The nanobody covers a patch of the bacterial ribosomal silencing factor RsfS where strands, loops and a helical segment meet. The surface is rich in aromatic side chains, with charged residues and backbone groups among them.

Target sequence: MTQIHDPVRLTPQELARLAAETAADAMATDIQVLDLTRFTPFFDLFVVCTADNTRQLRALVTHLSEALDEAGATQLRVEGEPETGWVILDYGSVVIHLFTPDQRSYYRLEEHWASAPRVLVIQ

Starting nanobody sequence: EVQLVESGGGLVQPGRSLTLSCAASGSIFILDMMGWYRQAPGKQRELVAAIILFSSNYADSVKGRFTISRDNAKNSIYLQMNSLRPEDTALYYCARFGPDDSDVAYWGQGTQVTVSS

Predicted complex (target, then binder):
């Protein structure tokens, strides 16, 4: 679907919600959106998701990237490789963390910001 | 146990460059906010630059002259200091922030940078 240029950009909250819903539709699990605005000036929101394995992780990276691009978000960078079990999709104020289960348990990212509000949770 | 070891300090002439290094040990490094602080004689310790993941921020007094960077494979951060001025003279500390990135949990011992003729 080709979109006409839209001068109204998604807010960080809209982008994070879209990312979380897109990931859930793609069968990702344990989805949390963390509000970091009171903890760091670098980011507004983290979206954290689990893919069952590295094949699903690779598919999720592609699906999320395509869906968010279609919605007009600008992806600044992708860090990590699906084979490692942790990929980061950087949209500036919103950063999406995609994990396999073992890497999610190893890094414990949400425990690092245990005090940050979870503004959306999808099991 | 987390330890932070700074190196690279020294005496340099104004307008020259210097690279500071900080090697971290201990647990997972990549999630923590890391930073460089400095303390000039008789002054309070001040944040110079901070980095988390791949994002960085700088004090206004060094913006455009200093660059913080991170090498996760070496568990290290760096501070590239260009166009050094006498007012940059200070003891420079590596810092690793604790949970929620609210406070510095670990400090290095510091490395002295002196900018003088």
């Amino acid at each position: 679907m080709t979109q006409i240029h839209d001068p109204v950009r998604l807010t960080p909250q809209e982008l994070a919600r879209l990312a979380a819903e897109t990931a859930a539709d793609a069968m990702a699990t344990d989805i949390q959106v963390l509000d970091l605005t009171r903890f760091t000036p670098f980011f507004d929101l983290f979206v954290v998701c689990t893919a069952d394995n590295t094949r699903q992780l690779r598919a999720l990276v592609t699906h999320l990237s395509e869906a968010l691009d279609e919605a007009g978000a600008t992806q600044l960078r992708v860090e990590g490789e699906p084979e490692t079990g942790w990929v980061i999709l950087d949209y500036g104020s919103v950063v999406i963390h995609l994990f396999t289960p073992d890497q999610r348990s190893y890094y414990r990212l949400e425990e690092h910001w245990a005090s940050a509000p979870r503004v959306l949770v999808i099991q | 146990e987390v330890q932070l070891v700074e190196s690279g300090g020294g005496l340099v002439q104004p307008g020259r460059s210097l690279t500071l290094s900080c090697a971290a040990s201990g647990s997972i490094f990549i999630l923590d906010m890391m930073g460089w602080y400095r303390q000039a004689p008789g002054k309070q310790r001040e944040l110079v630059a901070a980095i988390i993941l791949f994002s960085s921020n700088y004090a206004d007094s060094v913006k455009g002259r200093f660059t913080i960077s991170r090498d996760n494979a070496k568990n290290s951060i760096y501070l590239q200091m260009n166009s050094l001025r006498p007012e940059d003279t200070a003891l420079y500390y590596c810092a690793r922030f604790g949970p929620d990135d609210s406070d510095v949990a670990y400090w290095g011992q510091g490395t002295q940078v002196t900018v003088s003729s």

All structures and binding effects described here are computed predictions rather than measurements. Numbering runs sequentially along each chain and follows no antibody scheme. Each design edits the incumbent, the best nanobody so far.

## Design 1: I28L

I28L, in CDR1, ranks lower than the starting nanobody. Isoleucine rests against target Y106, but the leucine cannot be placed reliably. The two are isomers, so shape may matter, although no modelled contact shows how.

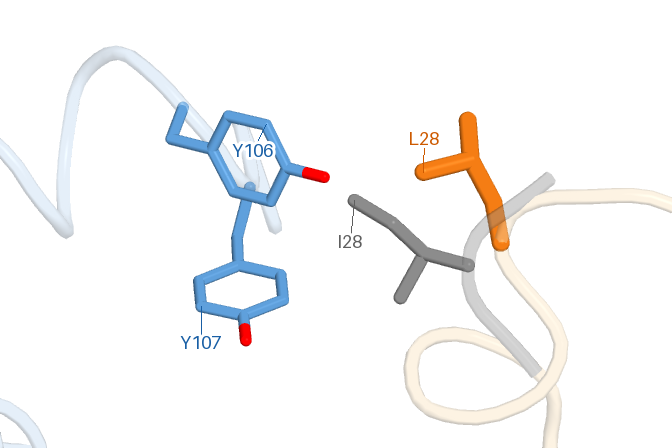
I28L near target Y106 and Y107, with the old side chain in gray, the new one in orange and target residues in blue. In every panel, a dashed line is a polar contact in that particular model; the description keeps to bonds found in a majority of the models.

## Design 2: M33V

With M33V, also in CDR1, predicted affinity falls sharply. Methionine packs against F42 in a target loop. Valine is shorter and branches close to the backbone, but without a dependable model of its position, the cause of the loss remains open.

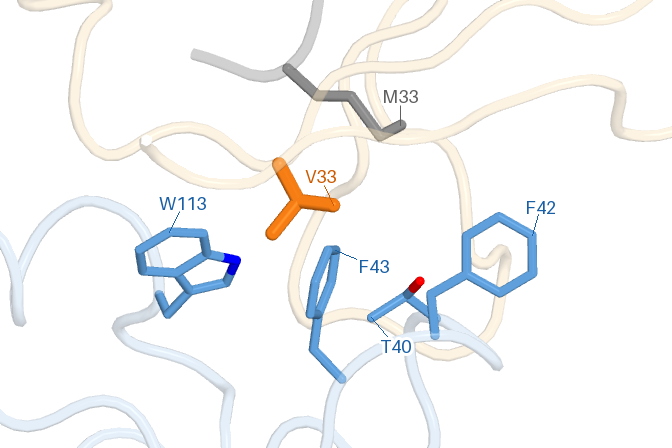
M33V beside target T40, F42, F43 and W113.

## Design 3: P99N

The CDR3 edit P99N underperforms in silico. Proline only grazes target H112, and the placement of asparagine is uncertain. Because proline restricts the backbone, its contribution may lie in shaping the loop.

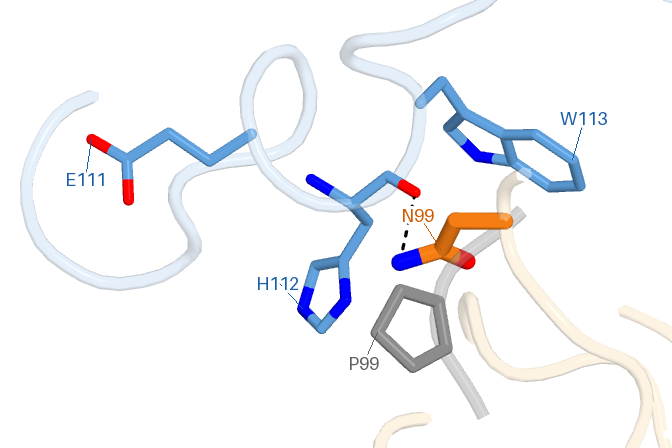
P99N with target E111, H112 and W113.

## Design 4: S55R

S55R, in CDR2, is predicted to stabilize the complex. Serine lies against target F42 and F43. Arginine keeps that packing, hydrogen-bonds to the backbone of target F42 and G92, and forms a salt bridge with target D90.

Its long stem suits aromatic neighbors, while its positive tip can reach polar partners beyond them. These gains appear to outweigh the packing lost between binder D100 and target S115, and between binder D101 and target W113. The design becomes the incumbent.

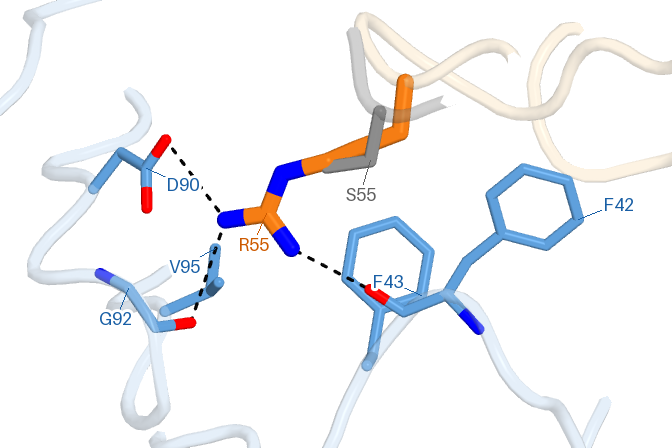
S55R among target F42, F43, D90 and G92.

## Design 5: R55G

Computed binding goes down steeply with R55G. Glycine has no side chain to reproduce arginine's packing, hydrogen bonds or salt bridge. That is the likely cause, though the glycine's own position is unresolved. R55 stays.

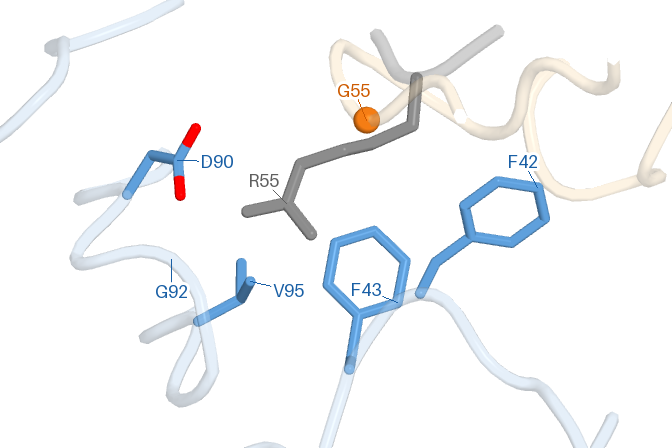
R55G with target F42, F43, D90 and G92.

## Design 6: I52Y+N57L

Predicted affinity rises with the CDR2 pair I52Y+N57L. Tyrosine preserves isoleucine's packing against target F42, F43 and W113 and adds a hydrogen bond to that tryptophan. Leucine retains asparagine's contact with target F42 and extends to target P41. Elsewhere, binder I28 gains contact with target Y107, while binder L53 loses target W86.

A ring with a polar tip and a nonpolar side chain both plausibly suit this aromatic patch, but their contributions cannot be separated. Both edits pass into the incumbent.

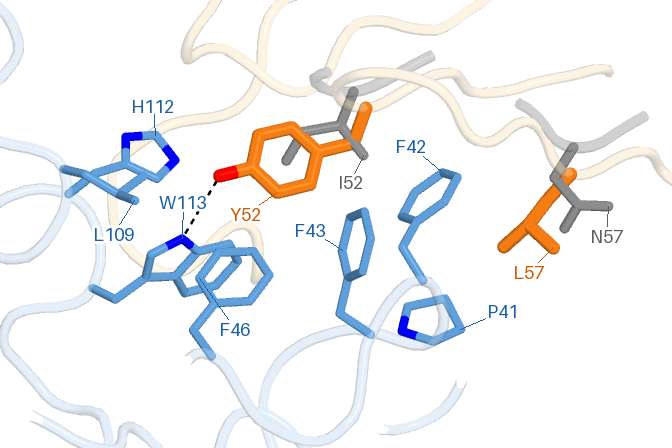
I52Y+N57L against target P41, F42, F43 and W113.

## Design 7: I30F+D100N

I30F+D100N, spanning CDR1 and CDR3, ranks lower than the incumbent. Phenylalanine keeps isoleucine's contact with target W86 but loses target Y107, as does binder I28. Binder D100 hydrogen-bonds to the backbone of target H112 and S115 and to the serine's side chain. Asparagine retains only the side-chain bond, and its packing shifts from target S115 to W113.

A new backbone hydrogen bond from binder F54 to target R77 apparently does not compensate. Either edit could be responsible.

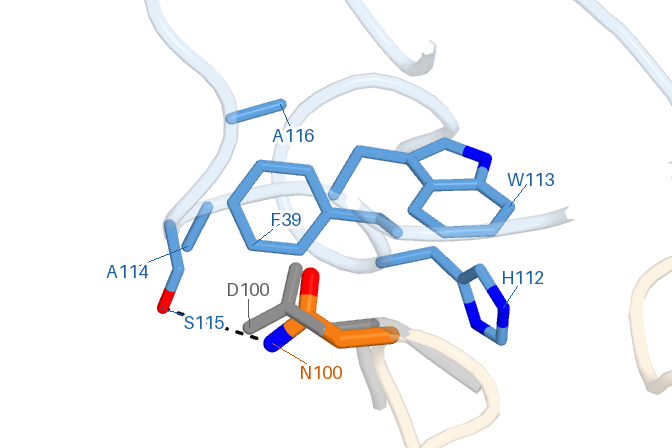
D100N near target F39, H112, W113 and S115.

## Design 8: S56Y+D100L

S56Y+D100L is predicted to destabilize the complex. CDR2 position 56 merely brushes target F42, whether serine or tyrosine. Leucine at 100 gives up the aspartate's hydrogen bonds and hardly reaches target F39 and S115. The lost polar network is the likelier explanation, although the edits are not tested separately.

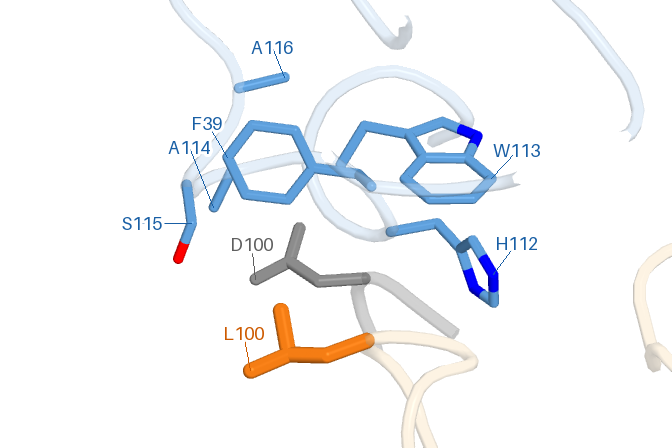
D100L near target F39, H112 and S115.

## Design 9: R55Y

R55Y underperforms by a wide margin in silico. Tyrosine still lies against target F42 and F43, but a hydrogen bond replaces the salt bridge to target D90, and the bonds to the target backbone vanish. Binder A50, L53 and F54 also lose packing with these phenylalanines, though binder Y52 gains target F46. A rigid, neutral ring seems a poor substitute for arginine's charge and flexible reach.

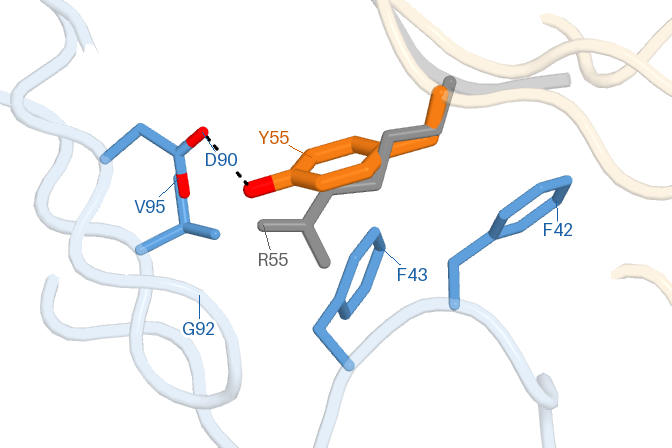
R55Y among target F42, F43, D90 and G92.

## Design 10: L53Y

With L53Y in CDR2, computed binding goes down substantially. Leucine contacts target F43, whereas tyrosine settles against I88 on a target strand. Binder Y52 gains target F46, but binder I30 loses target Y107. The larger ring may fit poorly in leucine's place and disturb packing farther away.

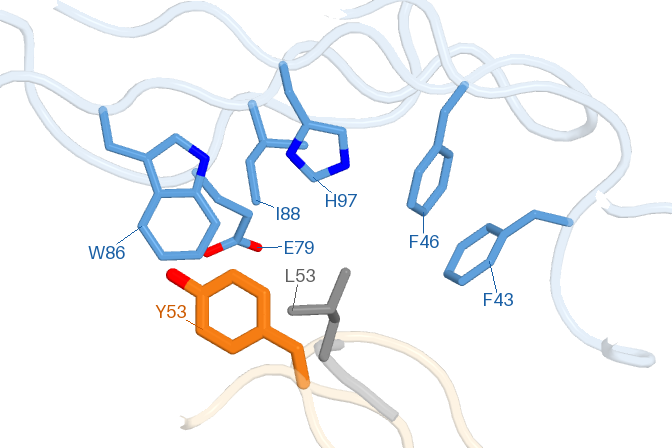
L53Y with target F43, F46, W86 and I88.

## Design 11: M33T

M33T outperforms the incumbent in silico and is carried forward. Like methionine, threonine packs against target F42. Binder Y52 now reaches target F46, while binder F54 loses target V95.

Valine is nearly the same size as threonine yet ranks far lower in the earlier background, so shortening alone is an unlikely explanation. The hydroxyl may matter, or the intervening CDR2 edits may change what fits here. The contacts do not decide between these possibilities.

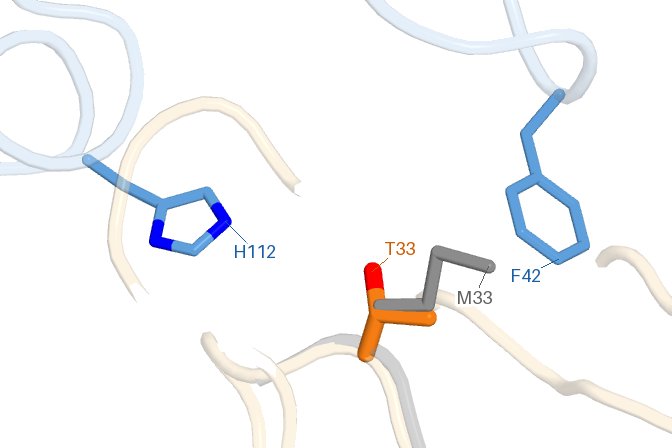
M33T beside target F42 and H112.

## Design 12: L57F

Predicted affinity falls with L57F. Leucine touches both target P41 and F42, but phenylalanine keeps only the latter. Binder D101 also loses a hydrogen bond to target T40. A flat ring may follow this target loop less closely than a branched aliphatic side chain.

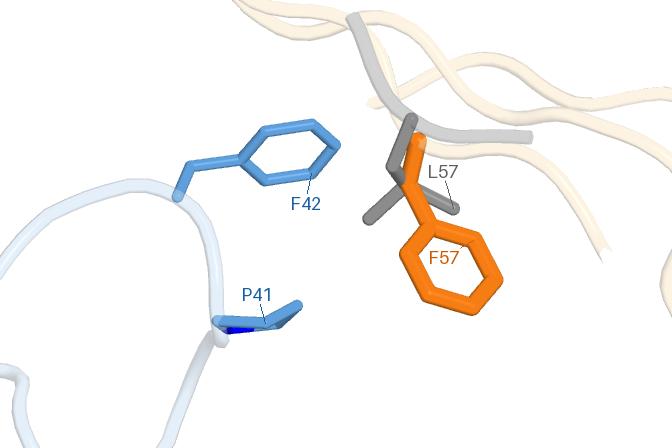
L57F against target P41 and F42.

## Design 13: G98I+D100Y

The CDR3 pair G98I+D100Y ranks lower. Glycine skims target H112, and isoleucine makes no lasting target contact. Tyrosine packs against target H112 and W113 but forfeits the aspartate's hydrogen bonds to target H112, A114 and S115. Binder P99 gains packing, while binder L31, Y52 and D101 lose contacts.

Added packing seems not to replace the polar network, although removing a flexible glycine could also strain the loop.

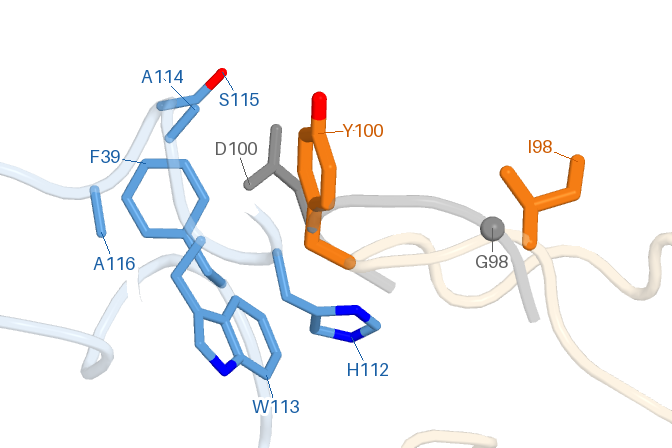
G98I+D100Y near target H112, W113, A114 and S115.

## Design 14: L57Y

Computed binding goes down with L57Y. As with phenylalanine, the ring keeps target F42 but loses target P41, and the bond from binder D101 to target T40 disappears. Binder T33 also parts from target F42. The agreement between the two aromatic edits suggests that leucine's shape matters more here than added bulk.

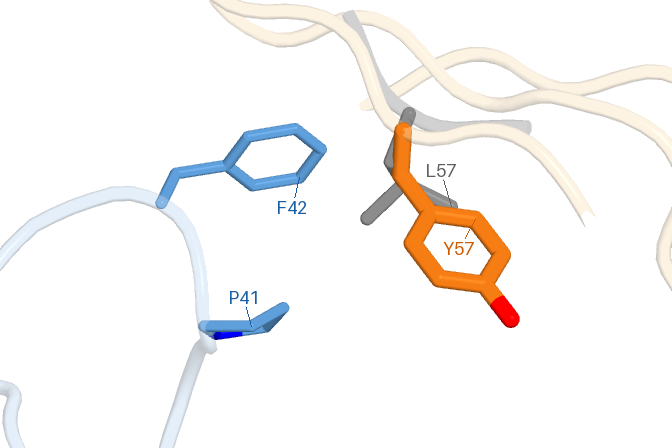
L57Y against target P41 and F42.

## Design 15: I28T

I28T leaves predicted affinity essentially unchanged. In the current incumbent, isoleucine has no persistent target contact, while threonine rests against target Y106. An extra contact thus need not bring an advantage, and I28 is retained.

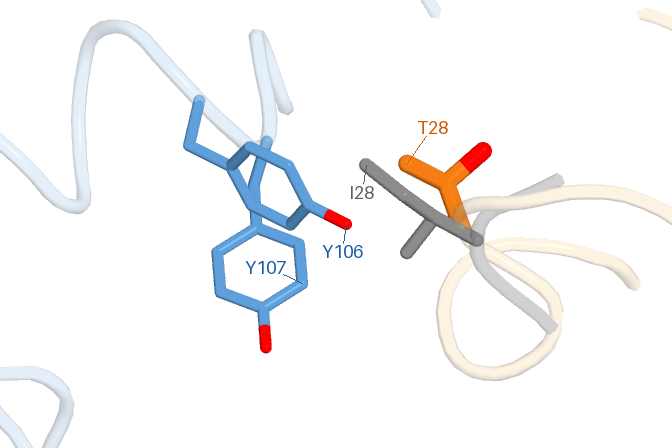
I28T near target Y106 and Y107.

## Design 16: I51L

The CDR2 edit I51L ranks about level with the incumbent and is not kept. Both isomers make only glancing contact with target F42, which may explain the tolerance. Binder L31 loses its packing with target W86 at no evident net cost.

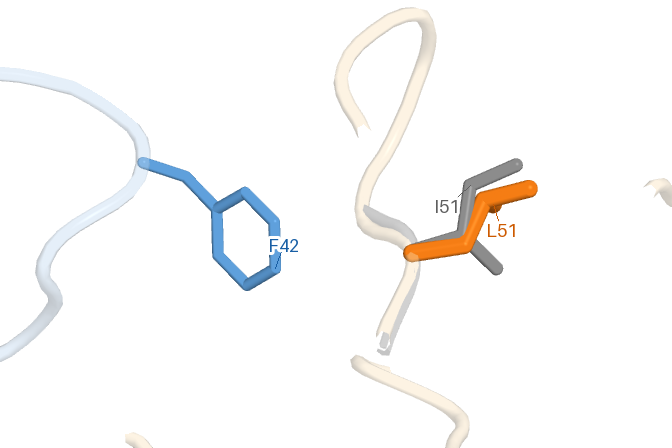
I51L beside target F42.

## Design 17: R55E+D100T

R55E+D100T is predicted to destabilize the complex, so the incumbent stands. Glutamate still packs against target F42 and F43, but it loses arginine's bonds to the backbone and puts a negative charge near target D90. Threonine keeps contact with target F39 without the aspartate's hydrogen bonds.

Binder D101 trades target W113 for contacts with target F39 and P41, and binder F54 regains target V95. These shifts may cushion the charge repulsion and lost bonds, but neither edit's share can be isolated.

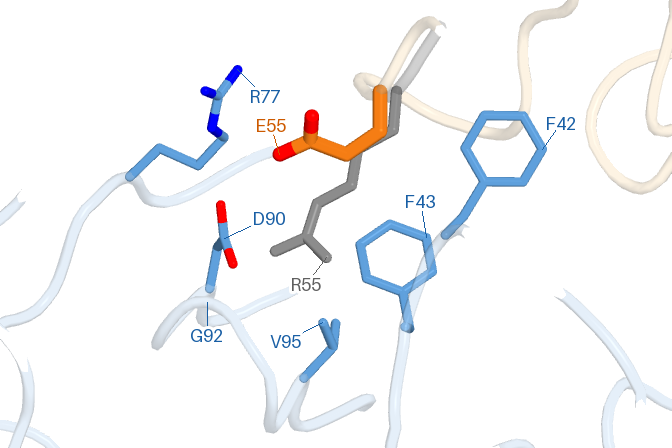
R55E among target F42, F43, D90 and G92.

## The final design and its interface

The best design is design 11, which carries M33T+I52Y+S55R+N57L. It ranks far higher than the starting nanobody, and its interface is predicted with confidence.

Final sequence: EVQLVESGGGLVQPGRSLTLSCAASGSIFILDTMGWYRQAPGKQRELVAAIYLFRSLYADSVKGRFTISRDNAKNSIYLQMNSLRPEDTALYYCARFGPDDSDVAYWGQGTQVTVSS

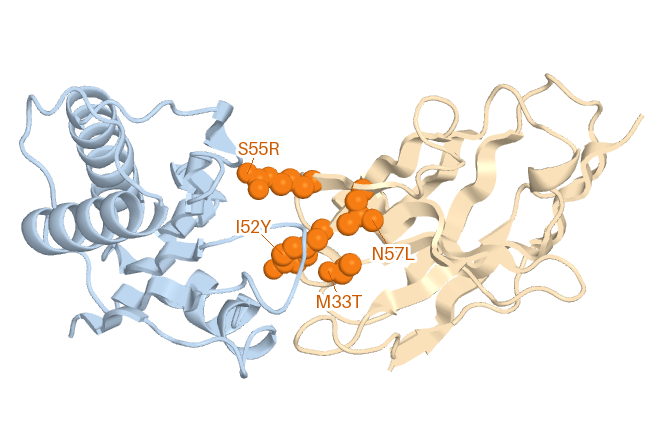
The final complex, with the target in pale blue, the binder in pale orange and the side chains that differ from the start as orange spheres.

The predictions favor a binder that gathers closely around target F42 and F43. Arginine at binder position 55 packs against both while reaching target D90 and the nearby backbone. Binder Y52, favored together with L57, combines aromatic packing with a hydrogen bond to target W113. Leucine suits binder positions 53 and 57, and threonine suits position 33 in this setting. Binder I30 and L31 extend the nonpolar contact over target W86 and Y107, and binder F54 lies across the target's strands.

In CDR3, the predictions favor aspartate at position 100, hydrogen-bonded to target H112, A114 and S115. Every design that replaces it ranks lower, although each also carries another edit.

The choices to avoid, by the same predictions, are removing or reversing the positive charge at binder position 55, placing aromatic rings at 53 or 57, and trading CDR3 hydrogen bonds for bulk. I28L, P99N and especially M33V are also disfavored in the starting background. Aromatic as this surface is, it appears to reward a close fit and well-placed polar groups more than side-chain size.